The surface this binder covers is mostly helical, with flanking loops, and mixes arginines with methionines and other greasy side chains. It belongs to an LTXXQ motif family protein from Aquaspirillaceae, possibly one domain of it.

Target sequence: MHGRMMGHMHAAMDPAKVDARLDKLKSALKLSNGQQAGWQRYADFVREQAKQHREQFDKMREQTPPTRAPERMERMSEHMQLRMKSMEAMKDETRRFYDTLTDTQKTAFDQAMPQPRHGKR

Starting nanobody: QVQLQESGGGLVQAGGSLRLSCAVSGSVSSIDEIGWYRQAPGKQREFVASITSGGSTEYRDSVKGRFTISRDNAKNTVYLQMNSLKPEDTAVYYCNAAEFDDFYGYPTEMYWGQGTQVTVSS

Computed backbone of the complex, before any changes:
């Protein structure tokens, strides 16, 4: 019952899931001692980005939703701009860390990453 | 692509109880958190309670011990049991559903229902 659709709801997107996903990825990578500092930088960056976005999202939920079309479009534009800035920074941090990995570790990294969504599954 | 339908609101005397329902339809598998918010006239919308896909719950301090959020996964419905109601609980109650990015955990989408009025008379 809970493991399929509810598993996606319970496993992927619980607010604590960033830490769980990072732990799973780290375990899959089997990092050497020389790679631990780079991992820590990457993981800390991911956590901080997720925290900042969650805080902004929670603030948005405590605002009256706009009902007029121009205001709705403004709200959507602001949200999309925040996502774009975060994805650009995440792209750079991901590349920096990824480039420190061996070919085997890169394969594990690629396999541990969820697929991009096409309208939340 | 997600629709939320609230029900169960009404007029009740102080000390009474109501049970709100939020039926979720559409792309239900994408929803990571469902919650209740309320808004009284002239005030900002405020958080009441939430439940995550993992079953974790959170409550506004002023409703702890009086309100209980729960879910029926087979029916894709979330409930808010409201006991020991006070006039200060009077508001339109809104269901909210939130999606987060699968990889980075960013909030990506939110959905609101149309609201159900709860009025607590003294």
């Amino acid at each position: 019952m809970h493991g399929r659709m509810m598993g996606h709801m319970h496993a992927a997107m619980d607010p604590a899931k960033v830490d769980a996903r990072l732990d799973k990825l780290k375990s899959a990578l089997k990092l050497s001692n020389g790679q631990q500092a780079g991992w820590q930088r990457y993981a800390d960056f991911v956590r901080e980005q997720a925290k900042q976005h969650r805080e902004q999202f929670d603030k948005m939920r405590e605002q009256t939703p706009p009902t007029r079309a121009p205001e709705r479009m403004e709200r959507m534009s602001e949200h999309m701009q925040l996502r774009m800035k975060s994805m650009e920074a995440m792209k750079d941090e991901t590349r920096r860390f990824y480039d420190t990995l061996t070919d085997t570790q890169k394969t594990a990294f690629d396999q541990a990453m969820p697929q991009p969504r096409h309208g939340k599954r | 692509q997600v629709q939320l339908q609230e029900s169960g609101g009404g007029l009740v005397q102080a000390g009474g109880s109501l049970r709100l329902s939020c039926a979720v339809s559409g792309s239900v598998s994408s929803i990571d958190e469902i919650g209740w918010y309320r808004q009284a006239p002239g005030k900002q919308r405020e958080f009441v309670a939430s439940i995550t896909s993992g079953g974790s719950t959170e409550y506004r301090d002023s409703v702890k011990g009086r309100f209980t959020i729960s879910r029926d996964n087979a029916k894709n419905t979330v409930y808010l049991q409201m006991n020991s109601l006070k006039p200060e609980d009077t508001a339109v109650y809104y269901c909210n559903a939130a999606e987060f990015d699968d990889f980075y955990g960013y909030p990506t989408e939110m959905y609101w229902g149309q609201g159900t009025q709860v009025t607590v008379s003294s």

Numbering runs sequentially along each chain, without an antibody scheme. At the start, the binder's CDR3 loop lies against target His53, Phe57 and Met90, while its framework meets target Arg61. Each step mutates the parent sequence, the best design so far, and only an improvement replaces it. All structures and binding effects here come from computation rather than measurement.

## Step 1: Position 32

Q: Can I order D32H without worrying about losing binding?

A: Yes, predicted binding improves, so His32 is carried forward. Binder Asp32 hydrogen-bonds to the backbone of target Met13; histidine gives up that bond but rests against both Met13 and Pro15. A ring may suit this nonpolar loop, though the pose also shifts and the framework gains contact with target Glu62.

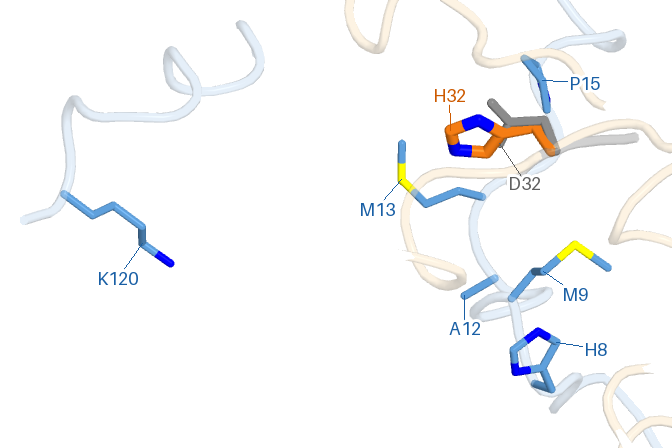
D32H near target Met13 and Pro15, with the old side chain gray, the new one orange and target residues blue. Only one of the repeated predictions is pictured each time, with dashes for its possible hydrogen bonds; the discussion ignores those that don't recur across predictions.

## Step 2: Position 96

Q: How would N96E change engagement with the target?

A: It sharply weakens predicted engagement. Binder Asn96 hydrogen-bonds to target Arg61. Glutamate looks like a natural partner for arginine, yet no reliable pose emerges, perhaps because the site tolerates added charge poorly.

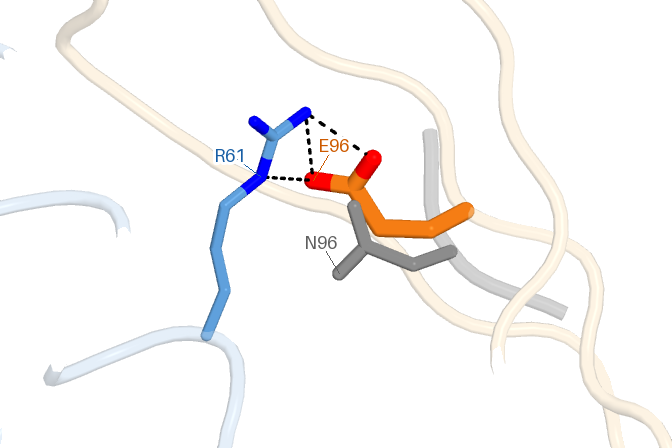
N96E beside target Arg61.

## Step 3: Positions 98, 100 and 105

Q: Should A98F/F100Y/G105S bind worse than the parent sequence?

A: Yes, far worse in the prediction, with no dependable pose. In the parent, Ala98 sits against target Phe57, while Phe100 and, faintly, Gly105 meet target Pro15. Every mutation adds bulk, so crowding is plausible, but none can be singled out.

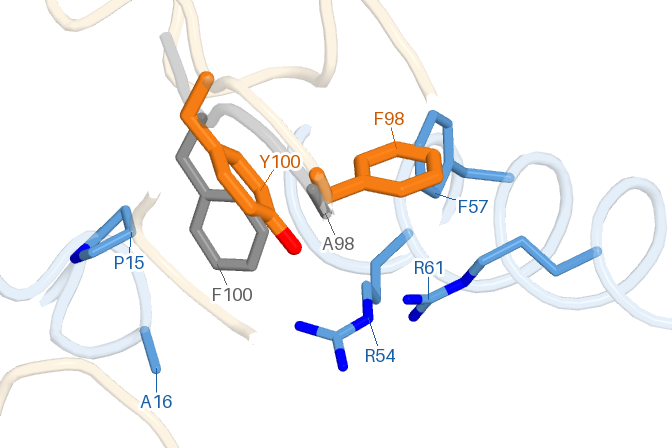
A98F and F100Y laid onto the parent's pose, near target Pro15, Arg54 and Phe57.

## Step 4: Positions 34, 52 and 102

Q: Can I order I34Y/T52W/D102M without losing binding?

A: Yes, binding is expected to improve, and all three are kept. Binder Thr52 only grazes target Asp14, whereas tryptophan's broad ring covers Asp14, Lys17 and Arg54. Binder residue 102 moves from target Met13 to Ala16 and Arg21 as the pose shifts. Position 34 makes no consistent contact before or after. The added packing may help, but the credit belongs to the group.

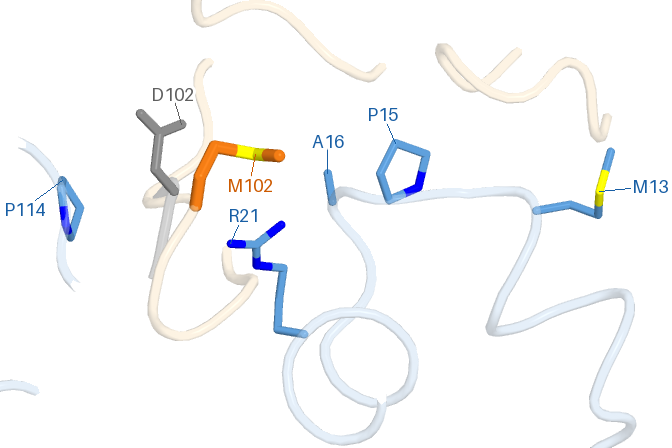
D102M among target Met13, Ala16 and Arg21.

## Step 5: Position 109

Q: What does E109L do to engagement?

A: Predicted engagement falls steeply. Binder Glu109 merely brushes target Phe57 and His79, and leucine brushes only Phe57, which explains little. The pose shifts and CDR2 loses its hydrogen bonds to target Asp14, so the effect may be indirect.

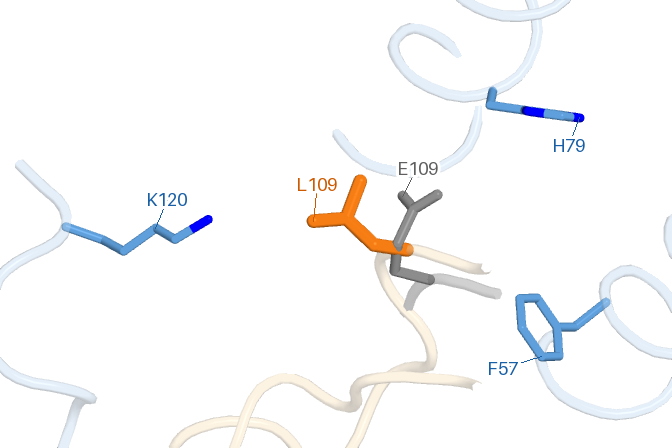
E109L near target Phe57 and His79.

## Step 6: Position 100

Q: Should F100M bind worse than the parent sequence?

A: No, it is predicted to bind about equally, and the parent stays. Binder Phe100 leans on target Ala16; methionine only skims Ala16 and Arg54. The ring's contact appears dispensable.

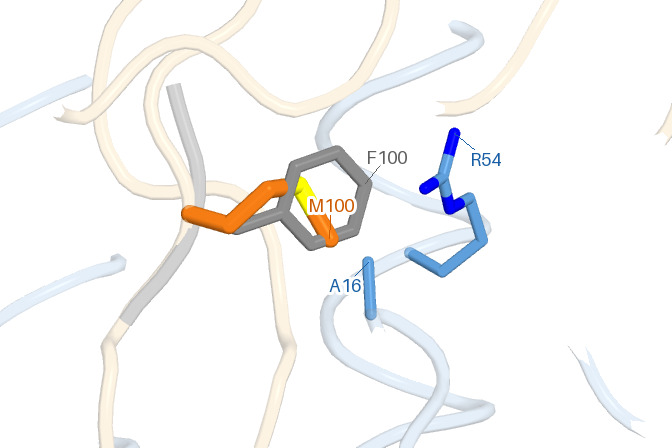
F100M near target Ala16 and Arg54.

## Step 7: Positions 100, 105 and 107

Q: Can I order F100Y/G105L/P107Y and expect binding to hold?

A: No, predicted binding drops. Binder Tyr107 keeps proline's packing on target His53, Arg54 and Phe57 and adds hydrogen bonds. Leu105 reaches target Val46, and residue 100 trades target Ala16 for Met13. But the pose shifts, and binder His32 and Trp52 lose their packing on target Ala16 and Lys17, respectively. The larger side chains may be displacing their neighbors.

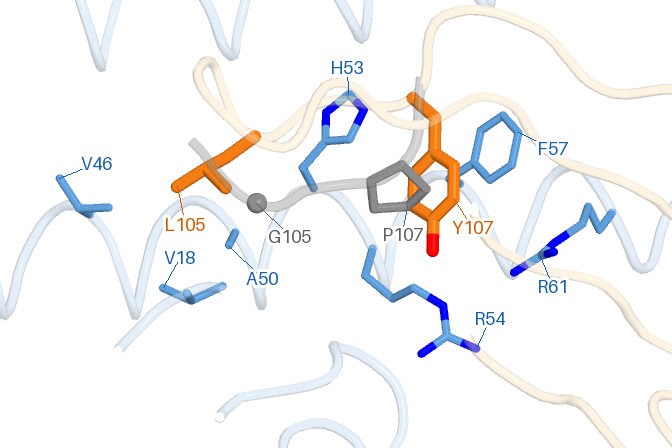
P107Y and G105L near target Val46, His53, Arg54 and Phe57.

## Step 8: Position 105

Q: How would G105Q alter engagement?

A: It greatly weakens modelled engagement, leaving no trustworthy pose. Binder Gly105 lies lightly against target Ala16, Lys17, Val18, Arg21 and Ala50. A side chain may crowd this spot, or the loop may need glycine's backbone freedom.

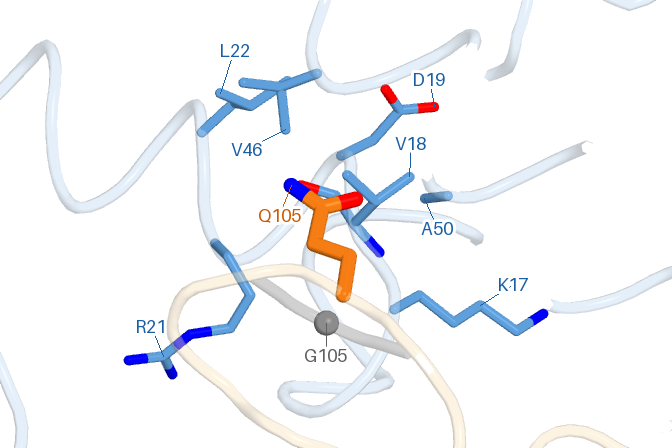
G105Q laid onto the parent's pose, near target Val18, Arg21 and Ala50.

## Step 9: Position 108

Q: Should T108D bind worse than the parent sequence?

A: Yes, it is predicted to be much worse. Binder Thr108 rests on target Arg83. Aspartate forms a salt bridge there and a hydrogen bond to target His53, but the pose shifts and contacts with target Asp14, Ala16 and Glu62 are lost. The new charge pair may cost more in overall fit than it earns.

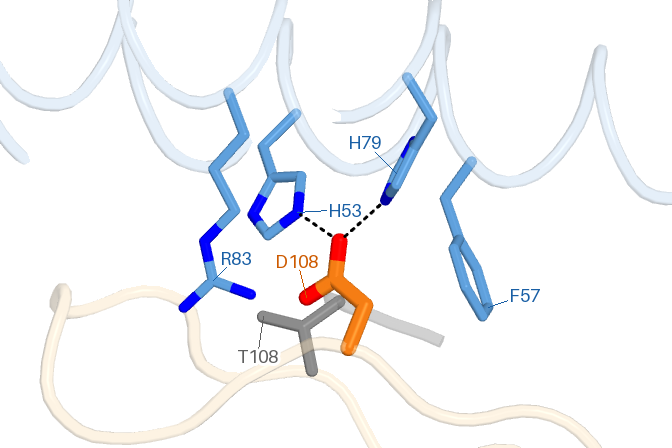
T108D near target His53, Phe57 and Arg83.

## Step 10: Position 102

Q: Can I order M102W without worrying about binding?

A: No, computed binding declines. Tryptophan retains the backbone hydrogen bond to target Arg21, but swaps methionine's packing on target Ala16 and Arg21 for Pro114. Binder Phe100 also leaves Ala16. The rigid ring may be too bulky here.

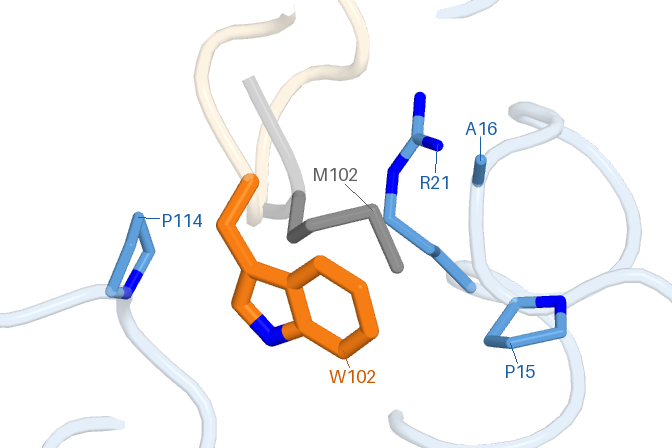
M102W among target Ala16, Arg21 and Pro114.

## Step 11: Position 104

Q: How would Y104N affect engagement?

A: Predicted engagement weakens severely, and no credible pose remains. Binder Tyr104 lies on target Met90 and hydrogen-bonds to target Thr94. Short, polar asparagine probably offers this methionine-rich patch too little greasy surface.

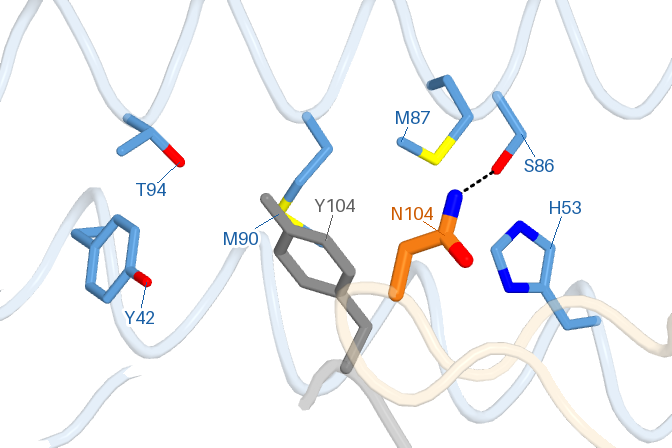
Y104N near target Met87, Met90 and Thr94.

## Step 12: Positions 96, 104 and 106

Q: Should N96D/Y104H/Y106F bind worse than the parent sequence?

A: Yes, far worse by prediction, without a convincing pose. The mutations disturb the residues holding target Arg61 (binder Asn96), Met90 and Thr94 (binder Tyr104), and Ala50, His53, Ser86 and Met90 (binder Tyr106). An acid at 96 and a polar residue at 104 echo earlier losses, but the blame cannot be divided.

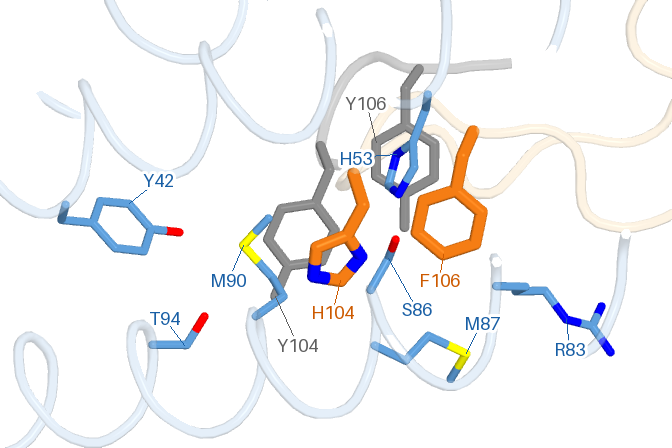
Y104H and Y106F near target His53, Ser86, Met90 and Thr94.

## Step 13: Position 106

Q: Can I order Y106Q without losing binding?

A: Yes, predicted binding holds steady, so the parent stays. Glutamine keeps tyrosine's packing on target Ala50 and His53 while giving up Ser86 and Met90. That longer reach seems unnecessary.

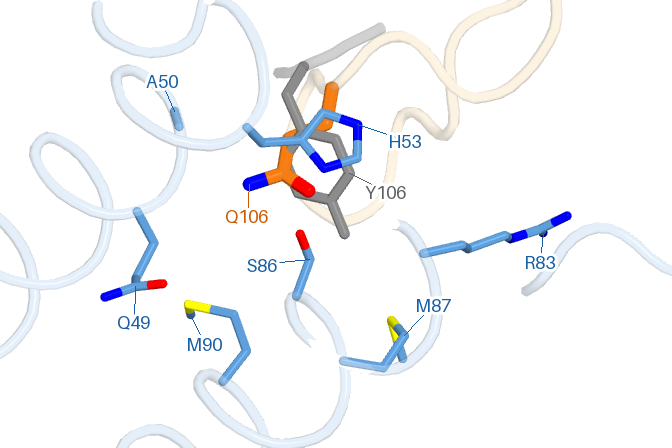
Y106Q near target Ala50, His53, Ser86 and Met90.

## Step 14: Position 106

Q: How would Y106L change engagement?

A: It strengthens predicted engagement, and Leu106 joins the parent sequence. Like glutamine, leucine retains only target Ala50 and His53, but its compact hydrocarbon side chain may suit them better. Elsewhere, binder Glu109 gains a hydrogen bond to target His79, and binder Pro107 stops packing against target Arg54.

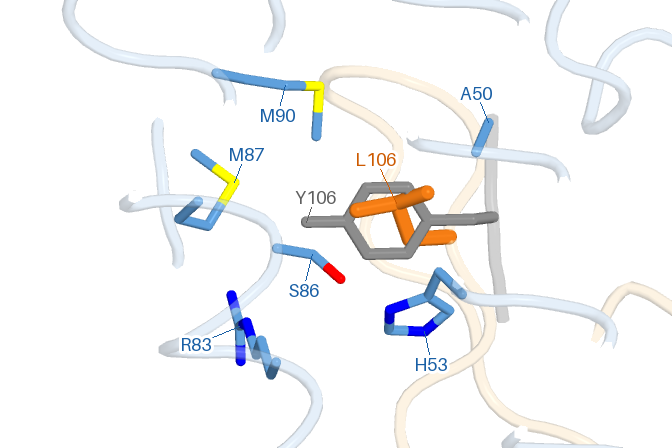
Y106L beside target Ala50 and His53.

## Step 15: Positions 102, 106 and 107

Q: Should M102W/L106S/P107G bind worse than the parent sequence?

A: Yes, it is expected to be far worse, and no reliable pose is found. Trp102 was already unfavorable alone. Serine and glycine also remove side-chain surface that meets target Ala50, His53 and Phe57, and losing proline may loosen the loop. Their separate effects are unknown.

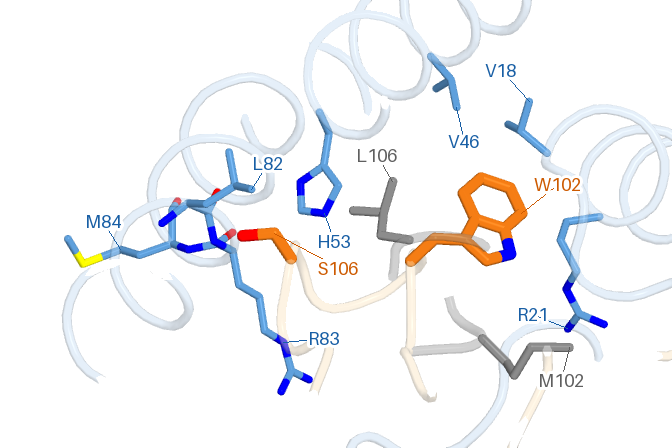
M102W and L106S laid onto the parent's pose, near target Arg21 and His53.

## Step 16: Positions 102, 103 and 104

Q: Can I order M102S/F103M/Y104L and expect binding to hold?

A: Yes, predicted binding improves, and the trio is carried forward. Of their predecessors' contacts, binder Ser102 keeps only target Pro114, and Met103 only target Met113. Leu104 gives up tyrosine's contacts, including target Met90 and Thr94, settles on target Ser86 and Met87, and takes over the backbone hydrogen bond to target Arg21. Smaller side chains may seat the loop better, though no single mutation is isolated.

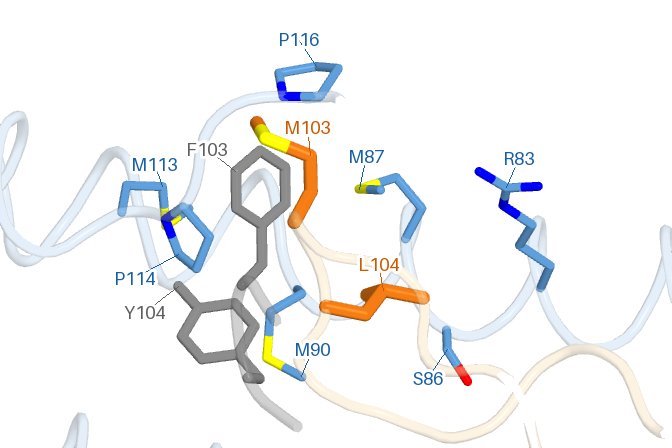
Y104L and F103M near target Ser86, Met87 and Met113, with the old binder laid onto the new pose.

## Step 17: Positions 27, 105 and 107

Q: How would S27A/G105P/P107D change engagement?

A: It weakens predicted engagement drastically, with no dependable pose. Binder Ser27 has no consistent contact to lose. Proline would constrain the backbone at 105, and aspartate would put charge where binder Pro107 meets target His53 and Phe57. Either could be responsible.

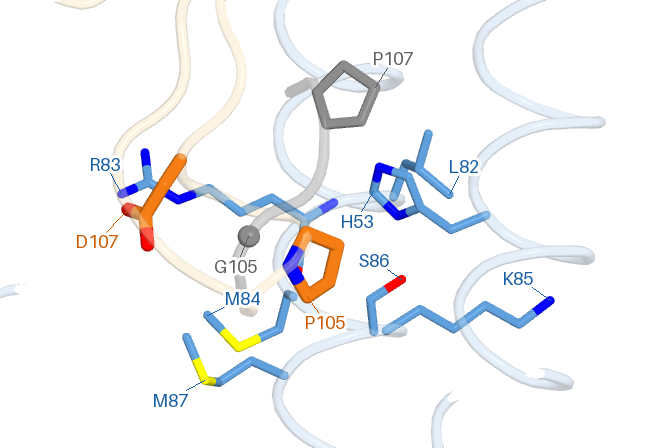
P107D and G105P laid onto the parent's pose, near target His53, Arg83 and Ser86.

## What this target wants

The best design comes from step 16. It carries D32H/I34Y/T52W/D102S/F103M/Y104L/Y106L and is predicted to bind far better than the start, with a confidently modelled interface.

Final sequence: QVQLQESGGGLVQAGGSLRLSCAVSGSVSSIHEYGWYRQAPGKQREFVASIWSGGSTEYRDSVKGRFTISRDNAKNTVYLQMNSLKPEDTAVYYCNAAEFDSMLGLPTEMYWGQGTQVTVSS

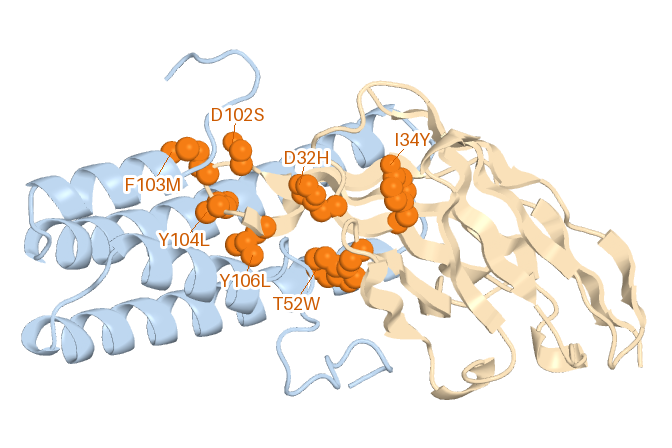
The final complex, with the target pale blue, the binder pale orange and side chains that differ from the start as orange spheres.

The predictions favor modest nonpolar side chains along the target's helices. Binder Leu106, Pro107, Ala98 and Met110 cover target Ala50, His53, Phe57 and Met60, while binder Leu104 meets target Ser86 and Met87. Rings fit at binder positions 32 and 52, against the target loop from Asp14 to Lys17, though Trp52 was only tried in combination.

Polar contacts complete the modelled interface. Target Arg61 is held by binder Glu33, Tyr37 and Asn96, with Trp112 packed alongside, and target Arg83 by binder Asp101 and Thr108.

The predictions also favor keeping binder Gly105 and Glu109, and avoiding tryptophan at 102, asparagine at 104, and acids at 96 or 108. A nearby arginine is not reason enough to add a negative charge, since a new contact can come at the expense of the rest of the fit.